Biochemist: The target is 3-isopropylmalate dehydrogenase, an enzyme of leucine biosynthesis. Its site combines a largely hydrophobic helical surface, a charged rim and a serine-rich loop.

The target sequence is: MKIAVLPGDGIGPEIISQAVKVLEALKSEGAKIEMETAPIGGAGYDAAGDPLPEATLKLAREADAVLLGAVGGPQYDTLDRPLRPERGLLRIRKELNLFANLRPALLYPELASASSLKPEVVSGLDLMIVRELTGDVYFGQPRGIETRNGERVGFNTMLYSESEVRRVAHVAFGIAMKRGKKLCSVEKANVLECSELWKEIMIEVAKDYPEVELSHMYVDNAAMQLIRAPKQFDTIVTGNIFGDILSDAASMLSGSIGMLPSASLDEHNKGMYEPIHGSAPDIAGKNLANPLATILSVAMMYRYTFADLATADRIENAVKQVIAKGYRTGDIWTEGTQKVSCSEMGDAVVVAL

The starting minibinder, 80 residues long, is: GRAAVYSMIFKLYYKLLAMRRALIKSNASAADREAQKERISEIIDELFAPWEKFYNNPDLSEEELEEIYEFLEKMEEKYF

The predicted pose of the binder on its target:
């Protein structure tokens, strides 16, 4: 198993270092893990004048999986747009054809006070949102701003081909099979022909997964249901713009984004795994960041790319034990718990493996 | 009409979203956070009933739609 390790910027190197501790511990037990580090984002620009250096892209293409820290920093805000750190991230997703974005929303019972919602609503929440990343109104053609009859007109095109829908459907059904076997397809088929095609393809693909309960929900109702009764959902699959909105709303259910991992997958389950949070430049270099989202991203890597459920569960259980013992970085600390640094949290997870 | 009710429901939904974001970022005491969660829960409960009626019943009468709209206006005054 070859892992491309891309620490990036800000707190990225610090949190990646803790995830590497977990991987090194597994390697010392005999796991066949090869890691190679390369710069991306601002670090890529500093090293090679490019937020996605050619060598980094080559490594990412050759590796079995990518582990990303974070990109961005205020020192790069004056760069021309193509050179900004975030463009490296967008480019690597495109170059690796990572069309399926996985955003879990889950709540640790010990951290329930951070949620904006009552325990009755969120206790036991374990939701996965699969967002299509490469199509929809964000990328569809035609698009532009034109003058028509002396008036400026802006337009974008919501566009999906059947093959684009089919490939993300297979990923979503595959994920549902590894979870509670319930998949909710979110669209707007009462109004949008693009959504009609989306729904038809979901129904077709469902025939390959007879154990999965497929349901359909309009995006406006899905937005309401996520705040009223989010536990009704196991896995949601949806298009790019709908998923952009819904995954952001779902992350608020937990209230603790320092705990939330994410992934972006291709059709072969090769993935880029990363925490949902950003580079946090204001605390970079201070050993204060929460490494747990990055460590849980490694658990996702084992679950979804390496198909090693035992190792994924082991890492997830180690995180649960650390939280249960009362260890907290500052972002999740409350009165009566033990405040720890980023490196101390990583060490605690390794001990609990 | 239906458009007015829909717009009002989602106006209140987005105000609620702003309240939730503010709570997440808040340094408020445990007691104040619990009070804000209770207020958010009340808004969710009161918003959901008119939403379900509207969503599940495409053929609501003008009178029924007006009743929903008036309820939503009272909600806005009460909570926002």
């Amino acid at each position: 198993m070859k892992i491309a390790v891309l620490p990036g910027d800000g707190i990225g190197p610090e949190i990646i270092s803790q995830a590497v501790k977990v991987l090194e511990a597994l390697k010392s037990e005999g796991a066949k893990i090869e890691m190679e580090t390369a710069p991306i984002g601002g670090a890529g620009y500093d090293a090679a004048g490019d937020p996605l250096p050619e060598a980094t892209l080559k490594l990412a293409r050759e590796a079995d999986a990518v582990l990303l820290g974070a990109v961005g920093g205020p020192q790069y805000d004056t760069l021309d747009r193509p050179l900004r750190p975030e463009r490296g991230l967008l480019r690597i997703r495109k170059e690796l054809n990572l069309f399926a974005n996985l955003r879990p929303a889950l709540l640790y019972p010990e951290l329930a006070s951070a949620s904006s919602l009552k325990p009755e609503v969120v206790s036991g929440l374990d939701l996965m949102i699969v967002r299509e990343l490469t199509g929809d109104v964000y990328f569809g053609q035609p698009r532009g701003i034109e003058t028509r009859n002396g008036e400026r007109v802006g337009f974008n095109t919501m566009l999906y081909s059947e093959s684009e829908v089919r490939r993300v459907a297979h990923v979503a059904f595959g994920i549902a099979m590894k979870r509670g076997k319930k998949l909710c397809s979110v669209e707007k088929a009462n109004v949008l022909e693009c959504s009609e095609l989306w729904k038809e393809i979901m129904i077709e693909v469902a025939k390959d997964y007879p154990e999965v309960e497929l349901s359909h929900m309009y995006v406006d109702n899905a937005a309401m249901q996520l705040i009223r009764a989010p536990k009704q959902f196991d896995t949601i699959v949806t298009g790019n713009i709908f998923g952009d909105i819904l995954s952001d709303a779902a992350s608020m259910l937990s209230g603790s984004i320092g705990m939330l991992p994410s992934a972006s997958l291709d059709e072969h389950n090769k993935g880029m795994y990363e925490p949902i949070h950003g580079s946090a430049p204001d605390i970079a270099g201070k050993n204060l960041a929460n490494p747990l989202a990055t460590i849980l991203s490694v658990a996702m890597m084992y679950r979804y790319t390496f198909a090693d459920l035992a190792t994924a569960d082991r890492i997830e259980n180690a995180v649960k034990q650390v939280i249960a013992k009362g260890y907290r970085t500052g972002d999740i600390w409350t009165e009566g718990t033990q405040k720890v640094s980023c490196s101390e949290m990583g060490d605690a997870v390794v001990v609990a493996l | 009409g239906r458009a007015a009710v829909y717009s009002m429901i989602f106006k209140l939904y987005y105000k609620l979203l702003a309240m939730r974001r503010a709570l997440i970022k808040s340094n408020a005491s445990a007691a104040d956070r619990e009070a804000q969660k209770e207020r958010i829960s009340e808004i969710i409960d009161e918003l959901f009933a008119p939403w379900e009626k509207f969503y599940n019943n495409p053929d609501l009468s003008e009178e029924e739609l007006e009743e929903i709209y008036e309820f939503l206006e009272k909600m806005e005054e009460k909570y926002f």

How do they meet?

Structural biologist: Every structure and outcome here is predicted, not measured. On binder helix 1, F10, Y13 and L17 cover the target's M224, I227 and M252. Helix 2 runs from the target's S113–K118 loop past R228 to N221.

Biochemist: After I44L, does the binder attach better?

Structural biologist: No, it is predicted to attach less well. On helix 2, I44 rests against the target's I227 and R228, while leucine reaches only I227. Isoleucine's branching may fit this spot better. The starting design remains the parent.

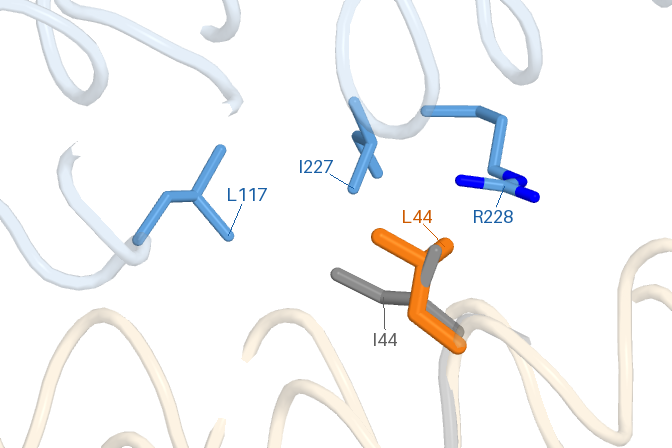
I44L beside target I227 and R228, with the old side chain gray, the new one orange and target residues blue. Each close-up shows one of several predicted models, with close polar atoms joined by dashes; some don't hold up in repeat predictions, and the text doesn't count them.

Biochemist: Suppose R21L+L47S is introduced. What happens to binding?

Structural biologist: It is predicted to weaken greatly, so both edits are dropped. On helix 1, leucine keeps R21's contact with target M252 but loses its salt bridge to D248. On helix 2, serine gives up L47's packing against target M224. The binder's K37 also loses its hydrogen bonds to the loop. Neither edit can be blamed alone.

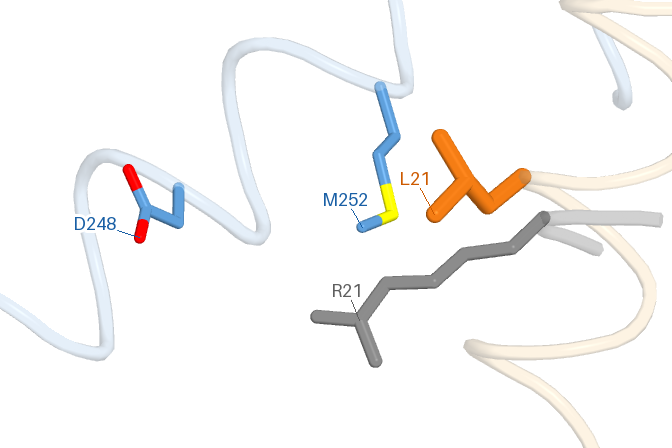
R21L with target D248 and M252.

Biochemist: Is R20T likely to make the binder stickier?

Structural biologist: Yes, it is predicted to be stickier, and this design becomes the parent. R20, on helix 1, hydrogen-bonds to target S116 and lies against L117 and M252. Threonine keeps only S116, bonding through its own backbone, while binder I24 shifts from S116 to G255. Removing a charge from hydrophobic surroundings may outweigh the lost packing.

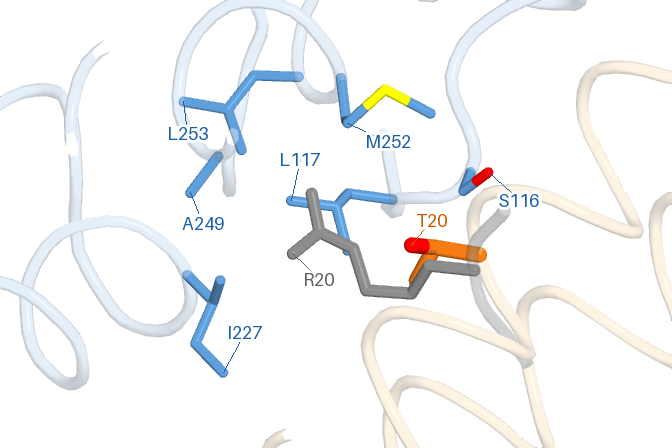
R20T with target S116, L117 and M252.

Biochemist: Would M75L make the binder better?

Structural biologist: Probably not; the prediction looks unchanged, so the parent stays. Position 75 is on helix 3, where neither side chain makes lasting contact with the target.

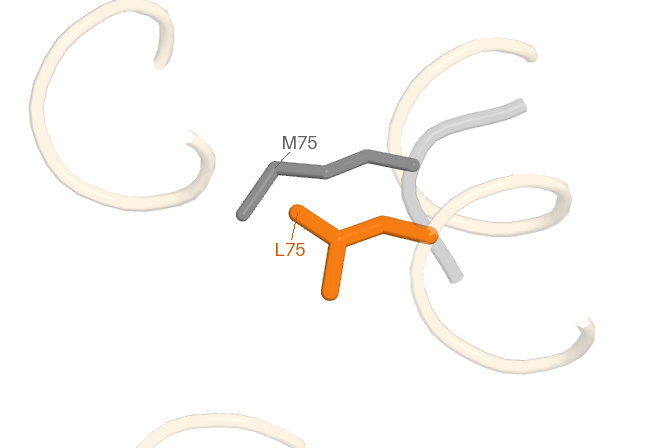
M75L, with no target residue near enough to draw.

Biochemist: Does the binder attach better with F48Y+P50A?

Structural biologist: Yes, it is predicted to attach better, and both helix 2 edits carry forward. F48 lies against target Q225 and R228; tyrosine retains R228 and hydrogen-bonds to Q225. Position 50 has no stable target contact either way, but replacing proline may steady the helix. Either edit, or both, could be responsible.

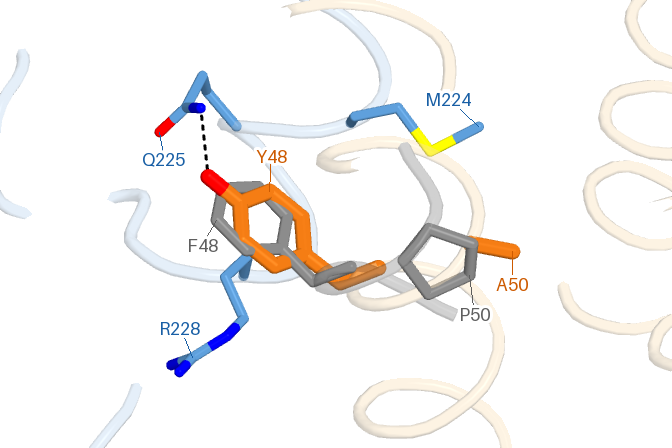
F48Y+P50A with target M224, Q225 and R228.

Biochemist: Suppose R21H goes in. What happens?

Structural biologist: Little change is predicted, and the parent keeps R21. Histidine loses the salt bridge to target D248 and leans on M252 instead. That suggests the bridge is dispensable, at least when other packing takes its place.

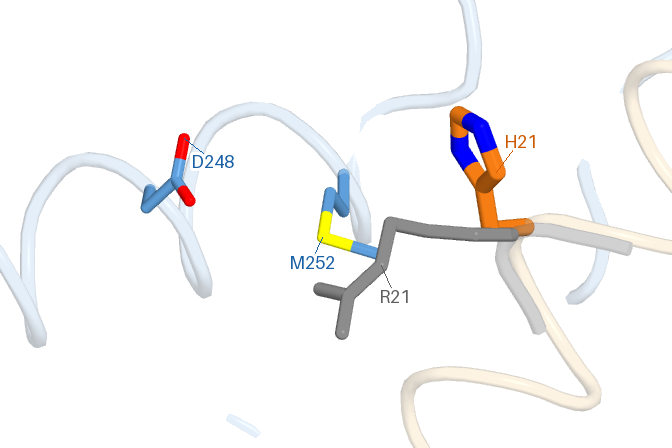
R21H with target D248 and M252.

Biochemist: Is Y55F likely to make it stickier?

Structural biologist: No, predicted binding is about the same, so Y55 stays. Either ring, late in helix 2, sits against target Y218 and N221. The hydroxyl apparently adds little.

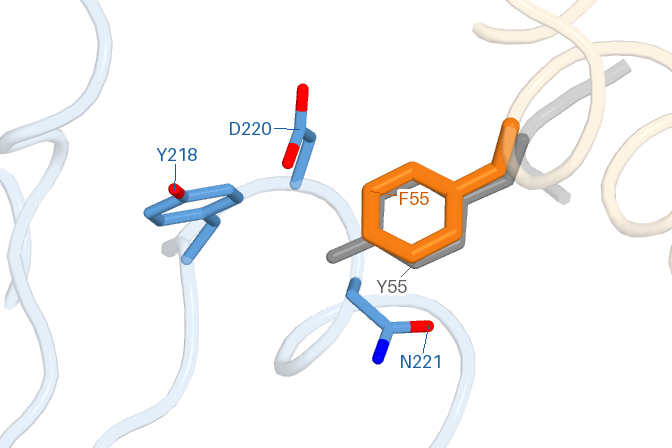
Y55F with target Y218 and N221.

Biochemist: Would R33Y improve the binder?

Structural biologist: Probably not; it looks worse in the prediction and is set aside. R33, on helix 2, only grazes target S113 and A114. Tyrosine gains a hydrogen bond to the A114 backbone, but binder T20 loses its bond to S116, L23 its packing there, and I44 its contact with R228. The bulky ring may unsettle how the binder sits.

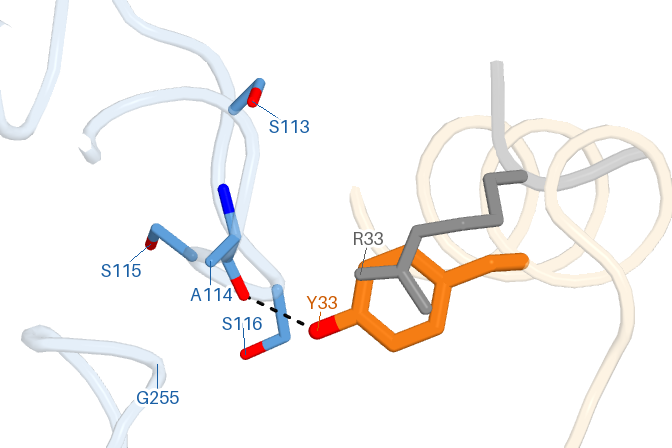
R33Y with target S113, A114 and S116.

Biochemist: After T20M, does it attach better?

Structural biologist: Yes, modelled attachment improves, making this the parent. In the previous parent, threonine touches target S116 and M252. Methionine gives up the backbone hydrogen bond to S116 but packs against both and reaches L117, while binder R33 gains a bond to the S113 backbone. Methionine seems to offer the original arginine's reach without its charge, which would explain the order of all three.

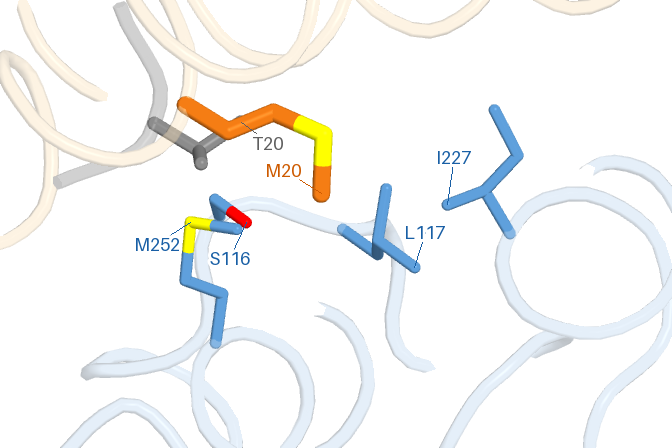
T20M with target S116, L117 and M252.

Biochemist: What would happen to binding with I24L?

Structural biologist: Probably little, by the prediction, so I24 stays. This helix 1 residue touches target S116, M252 and G255. Leucine keeps the latter two, which appears sufficient.

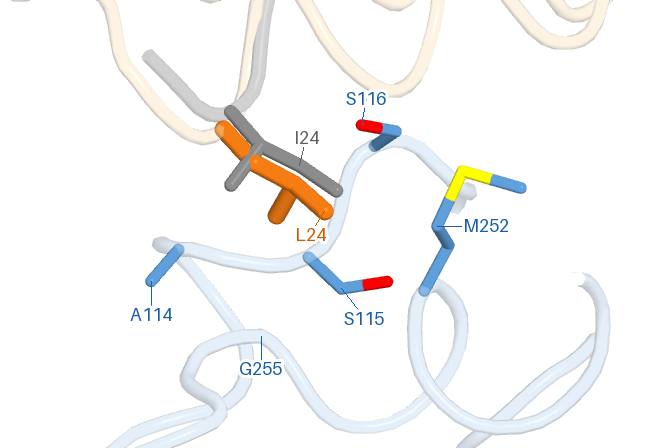
I24L with target S116, M252 and G255.

Biochemist: Is I24Q likely to be stickier?

Structural biologist: No, binding is expected to be unchanged, and the parent stands. Glutamine merely brushes the surface that isoleucine packs against. As with leucine, binder M20 gains a backbone hydrogen bond to target S116, which may compensate. Close hydrophobic packing seems optional here.

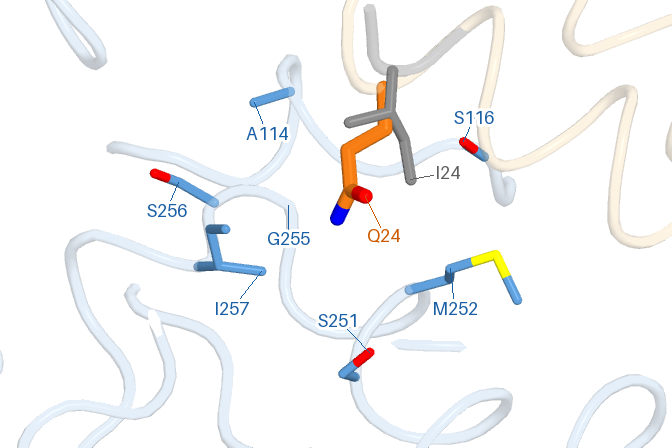
I24Q with target S116, S251, M252, G255 and S256.

Biochemist: Would L17R make the binder better?

Structural biologist: Probably not; computed binding looks unchanged, and L17 is retained. Leucine, on helix 1, touches target M252. Arginine keeps that contact, adds A249 and forms a salt bridge with D248. The cost of partly burying a charge may cancel those gains.

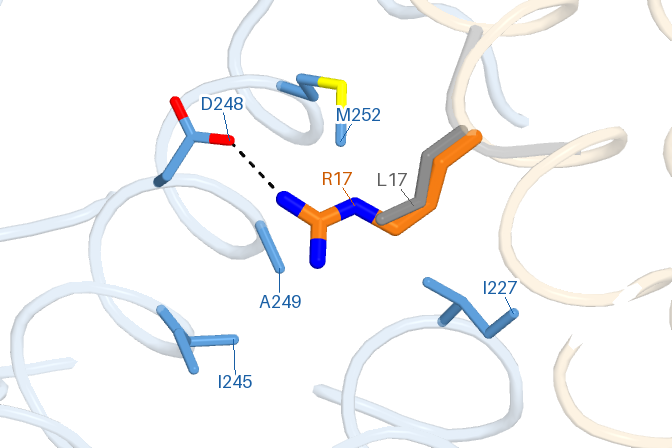
L17R with target D248, A249 and M252.

Biochemist: Does it attach better after K37E+E38L?

Structural biologist: No, it is predicted to attach less well, so the pair is dropped. On helix 2, K37 hydrogen-bonds to the target backbone at S113 and S115, and E38 forms a salt bridge with target K118. Glutamate at 37 simply rests on S116, and leucine at 38 hardly reaches K118. A new bond from binder S41 to K118 apparently cannot make up the difference, though the edits' separate effects are unknown.

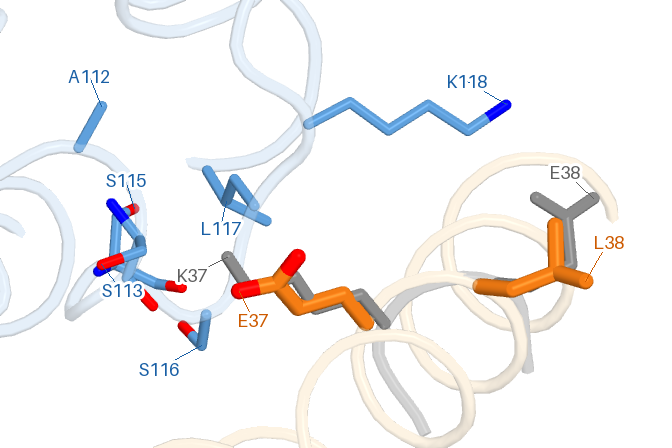
K37E+E38L with target S113, S115, S116 and K118.

Biochemist: Suppose K37H is introduced. What then?

Structural biologist: Little change in binding is expected, and K37 stays. Histidine keeps the hydrogen bond to the target's S115 backbone and trades the one at S113 for packing against S113, L117 and K118. That looks like an even exchange.

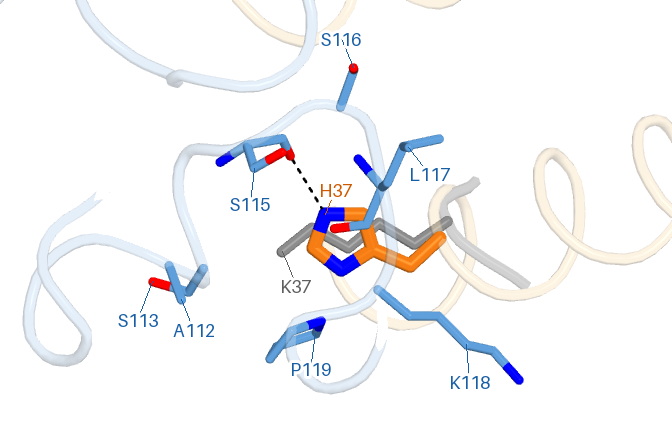
K37H with target S113, S115, L117 and K118.

Biochemist: Is W51Y likely to make the binder stickier?

Structural biologist: No, it is predicted to be less sticky, so W51 stays. This helix 2 tryptophan covers target D220, N221 and M224 and hydrogen-bonds to N221. Tyrosine touches the same residues, bonding to D220 and the N221 backbone, but binder Y55 loses contact with N221 and K37 its bond to S115. The larger indole may fill this surface better.

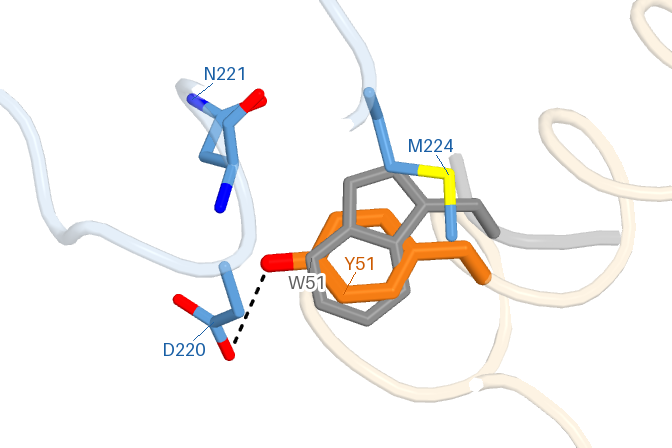
W51Y with target D220, N221 and M224.

Biochemist: Which design comes out best overall?

Structural biologist: The one carrying R20M+F48Y+P50A relative to the start. It is predicted to bind far better than the starting design, with a confidently modelled interface.

Its sequence is: GRAAVYSMIFKLYYKLLAMMRALIKSNASAADREAQKERISEIIDELYAAWEKFYNNPDLSEEELEEIYEFLEKMEEKYF

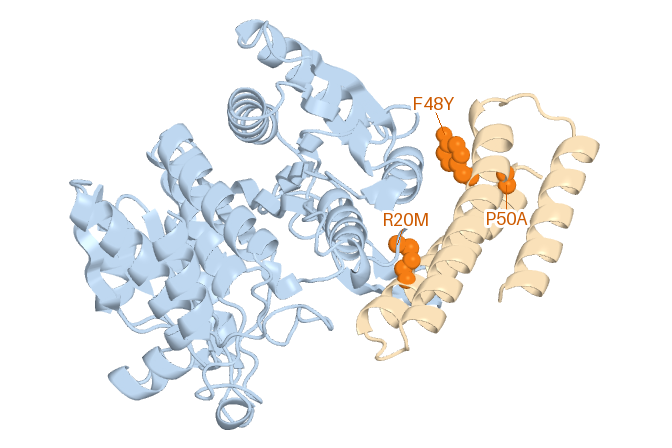
The final complex, with the target pale blue, the binder pale orange and the side chains of R20M+F48Y+P50A as orange spheres.

Biochemist: What does this target want from a binder?

Structural biologist: The predictions favor a hydrophobic face with polar contacts around it. Binder F10, Y13, L47 and W51 surround target M224, with Y6 bonding to D220, although positions 6, 10 and 13 are never varied. Tryptophan is preferred to tyrosine at 51, and isoleucine to leucine at 44. Position 20 does best with a long, uncharged side chain reaching target L117 and M252. Tyrosine at 48, bonding to target Q225, is favored together with alanine at 50. Along the target loop, the predictions support keeping a hydrogen-bond donor at binder position 37 together with glutamate at 38.

Binder positions 17, 21, 24, 55 and 75 tolerate the single edits tried without benefiting from them. The predictions argue against tyrosine at 33 and against the pairs R21L+L47S and K37E+E38L. They also show that an added hydrogen bond or salt bridge need not help, particularly when existing packing is lost along the way.